Researcher: The binder covers a largely helical surface on a bacterial DUF433 domain-containing protein, where hydrophobic side chains lie beside a short loop and some acidic residues.

The target sequence is: MTDQIRITLDPELLAGKPVVRGTRLSVEFIIGLMADGWSEADILRNYPALEHEDISACLVNWYGR

The starting minibinder, 83 residues long, is: SPELIPVEILLLMLEIMEKYPEKKEEVREIFRELLKFLEEHGHGHGYEEKKEIGEKFYNVVKEVDPEIAEEVKKLIEEFLENN

This is the structural model for those sequences.
């Protein structure tokens, strides 16, 4: 499956920023956590709605922007 | 896919941080270096920086998991060749 399924653009959420489907967590926010030193395990522990595939989708979306 | 090699390397770094907590801080810093590099550089640029990042990552993984280190080496070779 691709990042297109897990990342959505809803104009009513965060001014249309890419977000993880079903959440209010933007790709930008997730990448920022990793840039600040959070591991995937740290992220999943603190944001239980996220899955490993969501983290991967954020990286793919971020790199392809 | 060759254009996603940098993302594959980032994902492997996340896996190593989880599997080998004793190397988490070292890999985390290399991860941040790669993120910054990718943010600042386009395709086909920064060969020396890519090589240095790759060697650091390879050396860390080699200390704890020689089998995964060979996977890292192959990904780094592709990274250097195409990006």
């Amino acid at each position: 499956m691709t990042d297109q399924i897990r990342i959505t653009l809803d104009p009513e959420l965060l001014a249309g920023k890419p977000v993880v489907r079903g959440t209010r967590l933007s790709v930008e926010f997730i990448i920022g956590l990793m840039a600040d030193g959070w591991s995937e395990a740290d992220i999943l522990r603190n944001y239980p709605a996220l899955e490993h595939e969501d983290i991967s989708a954020c990286l793919v979306n971020w790199y392809g922007r | 896919s060759p254009e996603l090699i940098p993302v594959e390397i980032l994902l492997l770094m996340l896996e190593i941080m989880e599997k080998y907590p004793e190397k988490k801080e070292e890999v985390r810093e290399i991860f941040r270096e790669l993120l910054k590099f990718l943010e600042e550089h386009g395709h086909g640029h920064g060969y020396e920086e890519k090589k240095e990042i790759g060697e650091k990552f390879y050396n860390v993984v080699k200390e704890v998991d020689p089998e995964i280190a060979e996977e890292v080496k192959k990904l780094i070779e592709e990274f250097l060749e195409n990006n």

How do they meet?

Modeller: Every structure and outcome here is a computational prediction, with no laboratory measurement behind it. The binder's first helix lies against target Met34, Ser56, Leu59, Val60 and Tyr63. Its second helix meets target Met34, Ala35, Gly37, Trp62 and Tyr63, and forms a salt bridge to Asp42.

Researcher: What does E8K do? Binder Glu8, in the first helix, has no stable contact with the target.

Modeller: It ranks higher and becomes the running best. Lys8 makes no lasting contact either, but binder Lys24 gains a hydrogen bond to the target's Gly37 backbone, while binder Arg28 and Phe31 settle against target Asp36 and Ala35, respectively. The charge reversal may suit this acidic target.

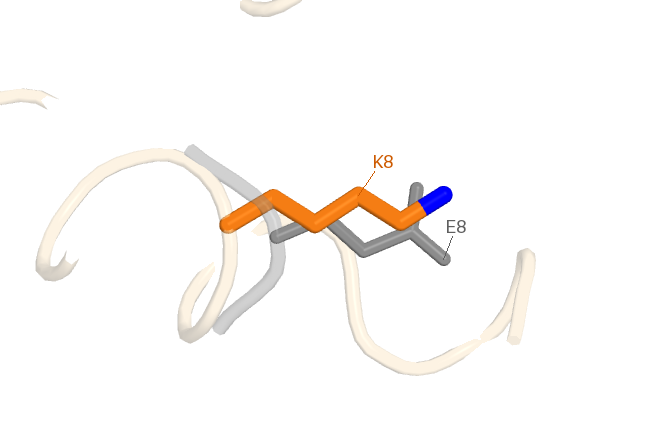
E8K is shown with the old side chain gray and the new one orange; target residues, blue in close-ups, are too distant to appear. Dashes in these pictures mark polar contacts in a single prediction; the description keeps to bonds found in a majority of the models.

Researcher: And E18D? That first-helix glutamate rests against target Ser39 and Ala41.

Modeller: The design ranks higher, so Asp18 stays. It touches target Ala41 but sits near the like charge of Glu40, and the contacts gained with E8K disappear. These changes do not explain the improvement.

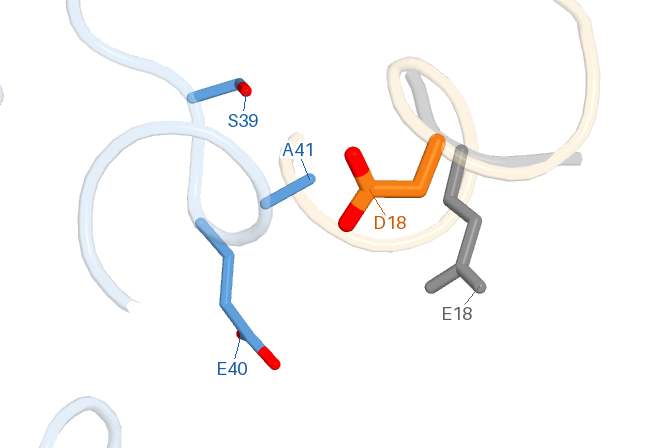
E18D is shown with target Ser39, Glu40 and Ala41, the old binder laid onto the new pose.

Researcher: Binder Pro6, early in the first helix, touches target Tyr63. How does P6I fare?

Modeller: It ranks far lower and is dropped. Ile6 still meets Tyr63, and binder Glu3 now lies against that ring too. Proline's rigid backbone may help shape the start of the helix.

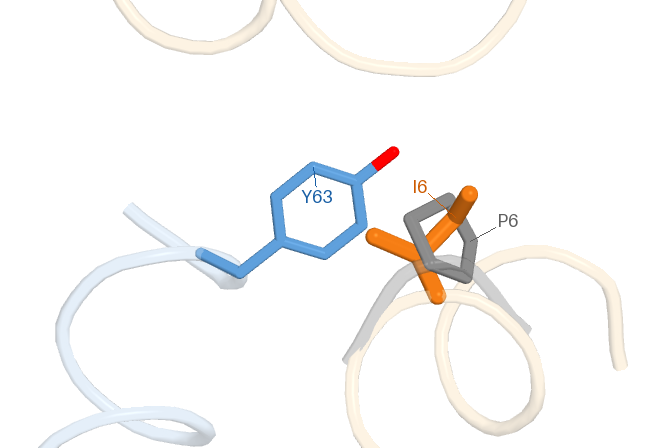
P6I is shown beside target Tyr63.

Researcher: Farther along that helix, Leu14 contacts target Met34. What happens with L14V?

Modeller: The result ranks far lower, so leucine remains. Val14 still reaches Met34, but a shorter, beta-branched side chain probably fills the space less well and is less comfortable in a helix.

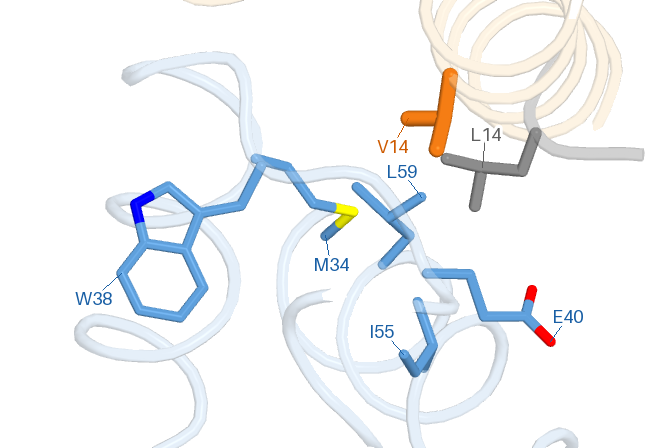
L14V is shown among target Met34, Trp38, Glu40, Ile55 and Leu59.

Researcher: What about L10R/E39K/H43M? Binder Leu10 rests on target Leu59, Glu39 in the second helix grazes target Trp62, and His43 in a loop touches target Tyr63 and hydrogen-bonds to its backbone.

Modeller: Together they rank far lower, and none is kept. No reliable bound arrangement emerges. Putting arginine's charge against hydrophobic Leu59 could be costly, but the trial cannot separate the three mutations.

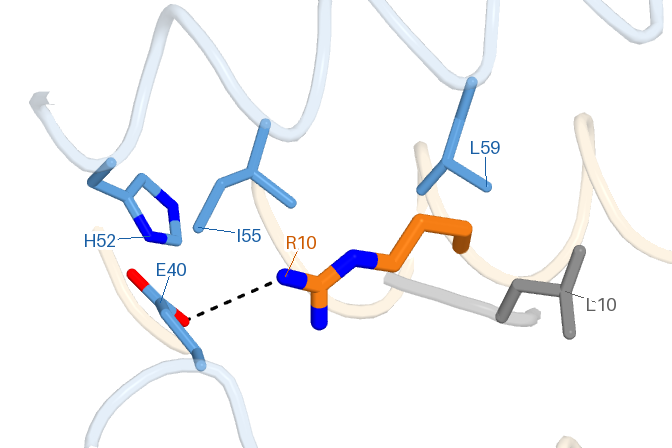
L10R is shown with target Glu40, His52, Ile55 and Leu59.

Researcher: Met17, in the binder's first helix, has no consistent target partner. What comes of M17I?

Modeller: It ranks higher and joins the running best. Ile17 lies against the target loop at Gly37 and Ser39. Binder Asp18, Lys24 and Arg28 gain contacts with target Ser39, Gly37 and Asp36, respectively, although binder Leu35 and His43 lose their packing against target Ala35 and Tyr63. The less flexible isoleucine may seat the binder better on the loop.

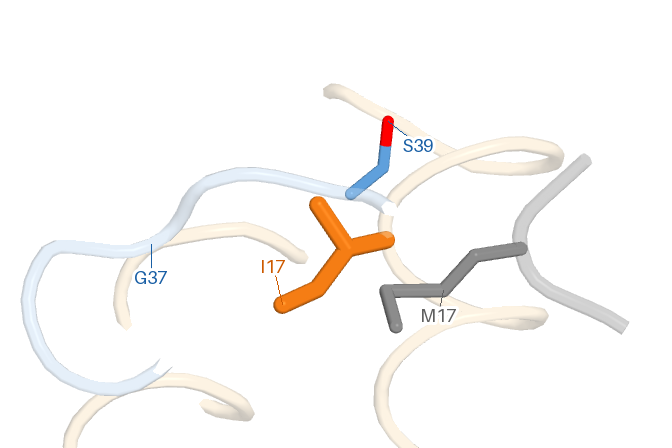
M17I is shown beside target Gly37 and Ser39.

Researcher: How about L35K/F37V/E71D? Binder Leu35, in the second helix, touches target Ile31 and Trp62. Nearby binder Phe37 and fourth-helix Glu71 have no regular target contacts.

Modeller: This combination ranks far lower and is discarded. Lys35 keeps those partners and adds target Ala35, while Val37 and Asp71 remain off the interface. Target Trp62 gains binder Leu10 but loses binder Glu39, and binder His43 hydrogen-bonds to the target's Tyr63 backbone. Partly burying lysine's charge is a plausible penalty, though the other mutations could affect the fold.

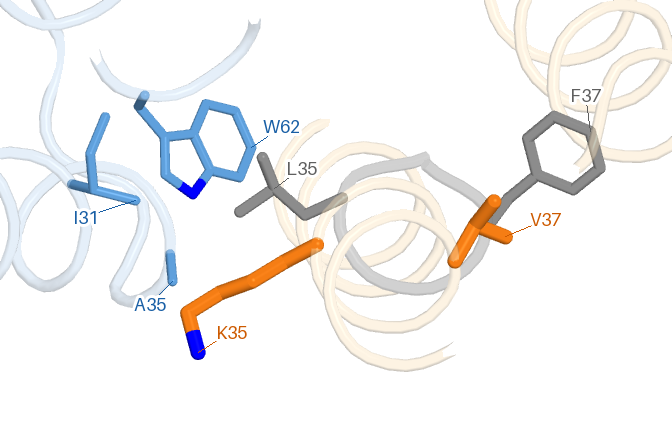
L35K and F37V are shown with target Ile31, Ala35 and Trp62.

Researcher: Glu3, in the binder's opening loop, only brushes target Tyr63. Does E3D matter?

Modeller: The ranking is about level, and Glu3 stays. Aspartate brushes the same ring with the same charge, which probably explains why little changes.

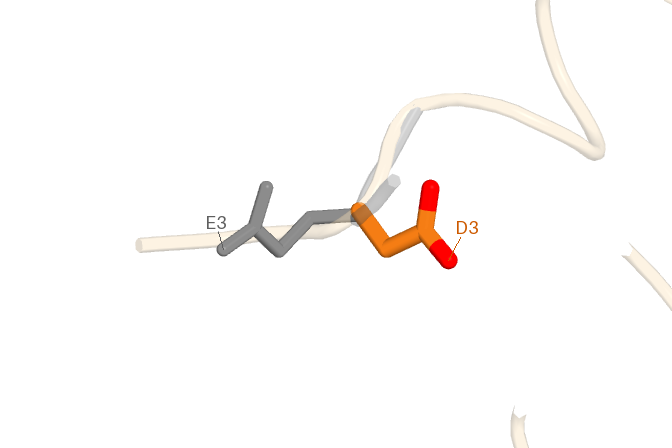
E3D is shown with no target residue near enough to draw.

Researcher: What of L14V/D18M/L35K? Binder Leu14 meets target Met34, Asp18 meets target Ser39, and Leu35 meets target Ile31 and Trp62.

Modeller: It ranks far lower, leaving the running best unchanged. The binder has no dependable placement from which to read contacts. L14V was harmful alone and may contribute, but each mutation's share is unknown.

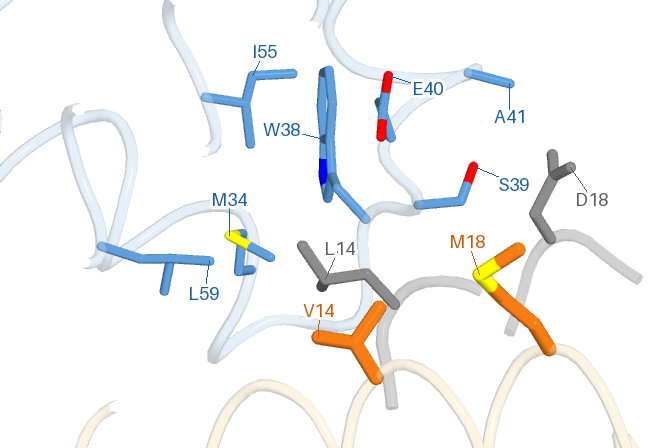
L14V and D18M are shown with target residues including Met34, Ser39, Glu40 and Ala41.

Researcher: And I5T/L10M/F37H? Binder Leu10 lies against target Leu59, while Ile5 in the first helix and Phe37 in the second make no sustained target contact.

Modeller: This set ranks higher, and all three carry forward. Met10 keeps the Leu59 contact, and Thr5 and His37 stay off the target. Flexible methionine may fit better, or the more polar replacements may suit the binder's surface. No single mutation can take the credit.

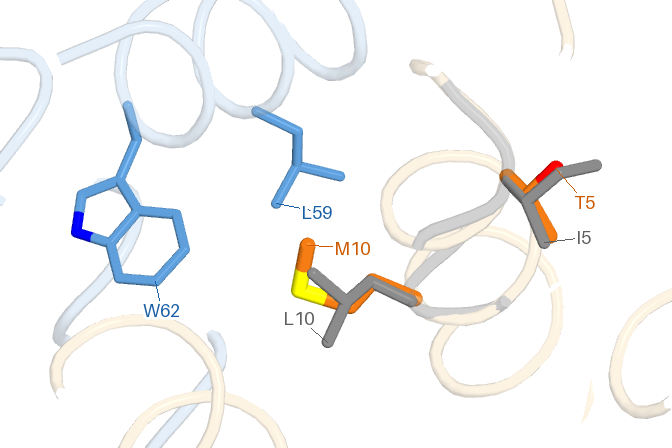
L10M and I5T are shown with target Leu59 and Trp62.

Researcher: Phe31, in the binder's second helix, sits against target Met34 and Ala35. What does F31W give?

Modeller: A design that ranks far lower, so phenylalanine is retained. The complex is too uncertain to interpret, but the larger indole ring may not fit so close to the target helix.

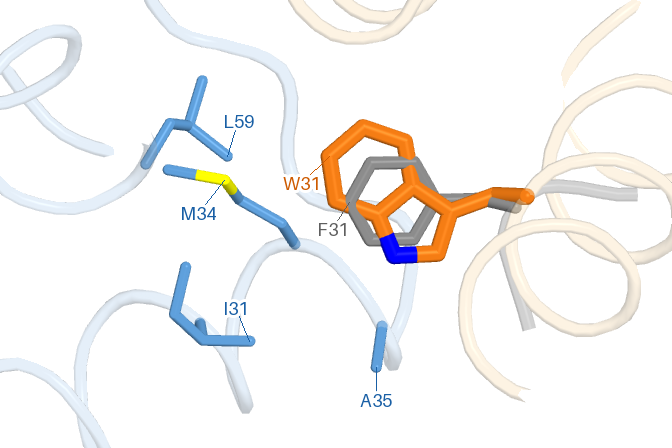
F31W is shown among target Ile31, Met34, Ala35 and Leu59.

Researcher: First-helix Val7 touches target Leu59, Val60 and Tyr63. How does V7W compare?

Modeller: It ranks far lower than the running best and is set aside. No convincing binding position is predicted. Valine appears to occupy a snug space that tryptophan would overfill.

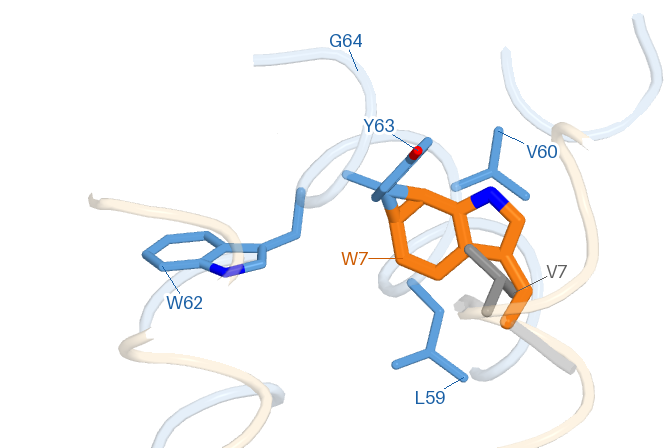
V7W is shown with target Leu59, Val60, Trp62, Tyr63 and Gly64.

Researcher: What does L14V do now that the binder carries Met10 and Ile17? Leu14 still contacts target Met34.

Modeller: It ranks lower, though less sharply than before, and is not kept. Val14 touches target Ser39 and Glu40 as well as Met34. Those polar neighbours apparently do not make up for leucine's hydrophobic fit.

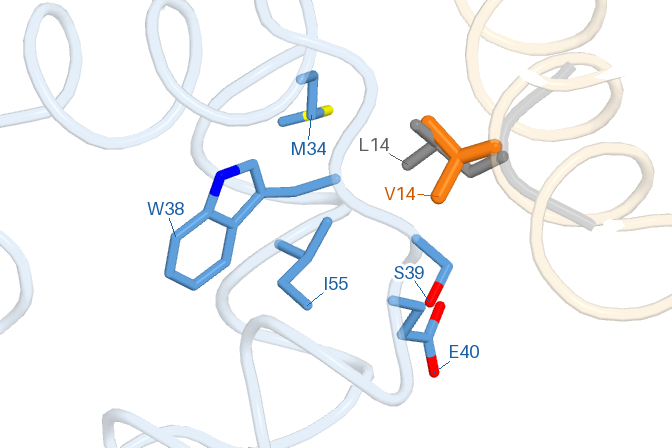
L14V is shown with target Met34, Trp38, Ser39, Glu40 and Ile55.

Researcher: And E3D in this background, with binder Glu3 still skimming target Tyr63?

Modeller: The rank is essentially unchanged, so the running best stands. Asp3 makes the same glancing contact, suggesting that the acid's length matters little here.

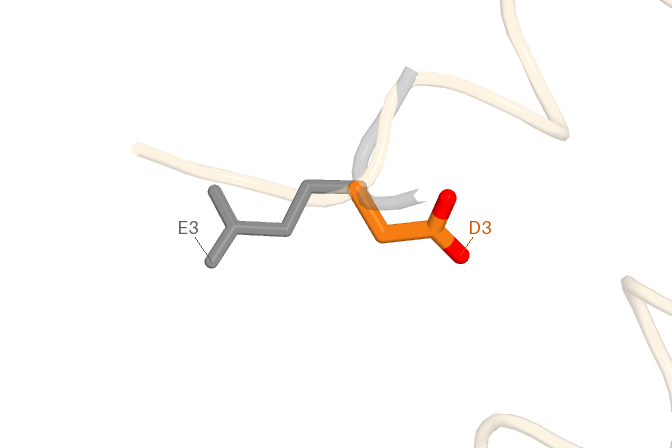
E3D is shown without any nearby target residue.

Researcher: Binder Asp18 rests against target Ser39. What follows from D18P?

Modeller: The design ranks far lower, and aspartate stays. Pro18 keeps the Ser39 contact, but binder Ile17 loses target Gly37. Proline lacks the backbone hydrogen-bond donor needed this deep into a helix, so it probably distorts the segment.

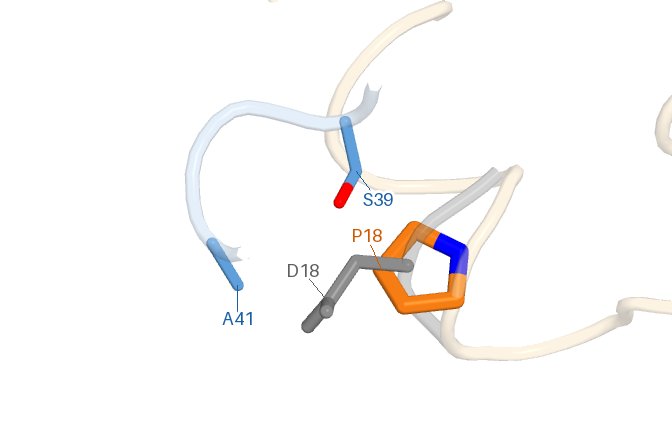
D18P is shown beside target Ser39 and Ala41.

Researcher: What about L14F, replacing the binder leucine that touches target Met34?

Modeller: That ranks far lower and is rejected. Phe14 still meets Met34, but binder Leu11, Ile17 and Asp18 lose target Ser56, Gly37 and Ser39, respectively. The bulky ring may prop the first helix away from the surface.

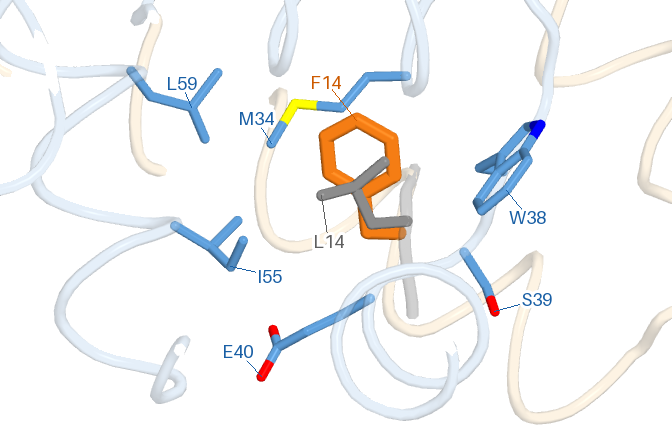
L14F is shown among target Met34, Trp38, Ser39, Glu40, Ile55 and Leu59.

Researcher: Which design is best overall?

Modeller: The one carrying I5T/E8K/L10M/M17I/E18D/F37H. It ranks far higher than the start, with a confidently predicted interface.

Its sequence is: SPELTPVKIMLLMLEIIDKYPEKKEEVREIFRELLKHLEEHGHGHGYEEKKEIGEKFYNVVKEVDPEIAEEVKKLIEEFLENN

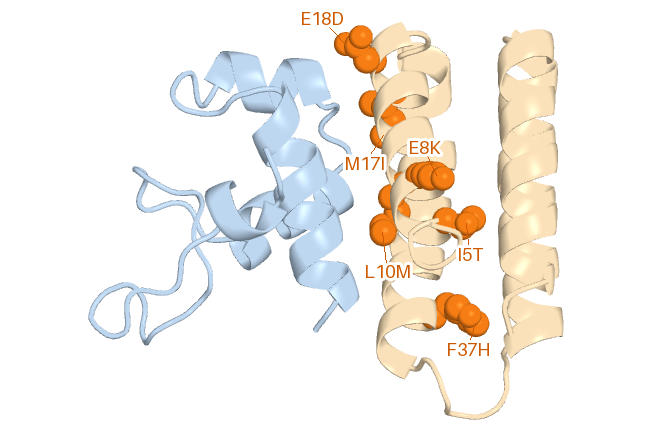
The whole final complex shows the target in pale blue, the binder in pale orange and side chains that differ from the start as orange spheres.

Researcher: What does this target want from a binder?

Modeller: The predictions favor closely sized hydrophobic side chains. Binder Val7, Met10 and Leu11 gather around target Leu59, binder Leu14 and Phe31 cover target Met34, and binder Pro6, Leu35 and Leu38 cover the target's Trp62 and Tyr63 patch. Beside the target loop, they favor isoleucine at binder position 17 and aspartate at 18. Binder Arg32 adds a salt bridge to target Asp36, though no trial tests it, and lysine is preferred to glutamate at binder position 8 despite having no steady contact.

They argue against tryptophan at binder positions 7 and 31, valine or phenylalanine at 14, isoleucine at 6 and proline at 18. Positive charges at binder positions 10 and 35 also look unfavorable, although that evidence comes only from combined mutations.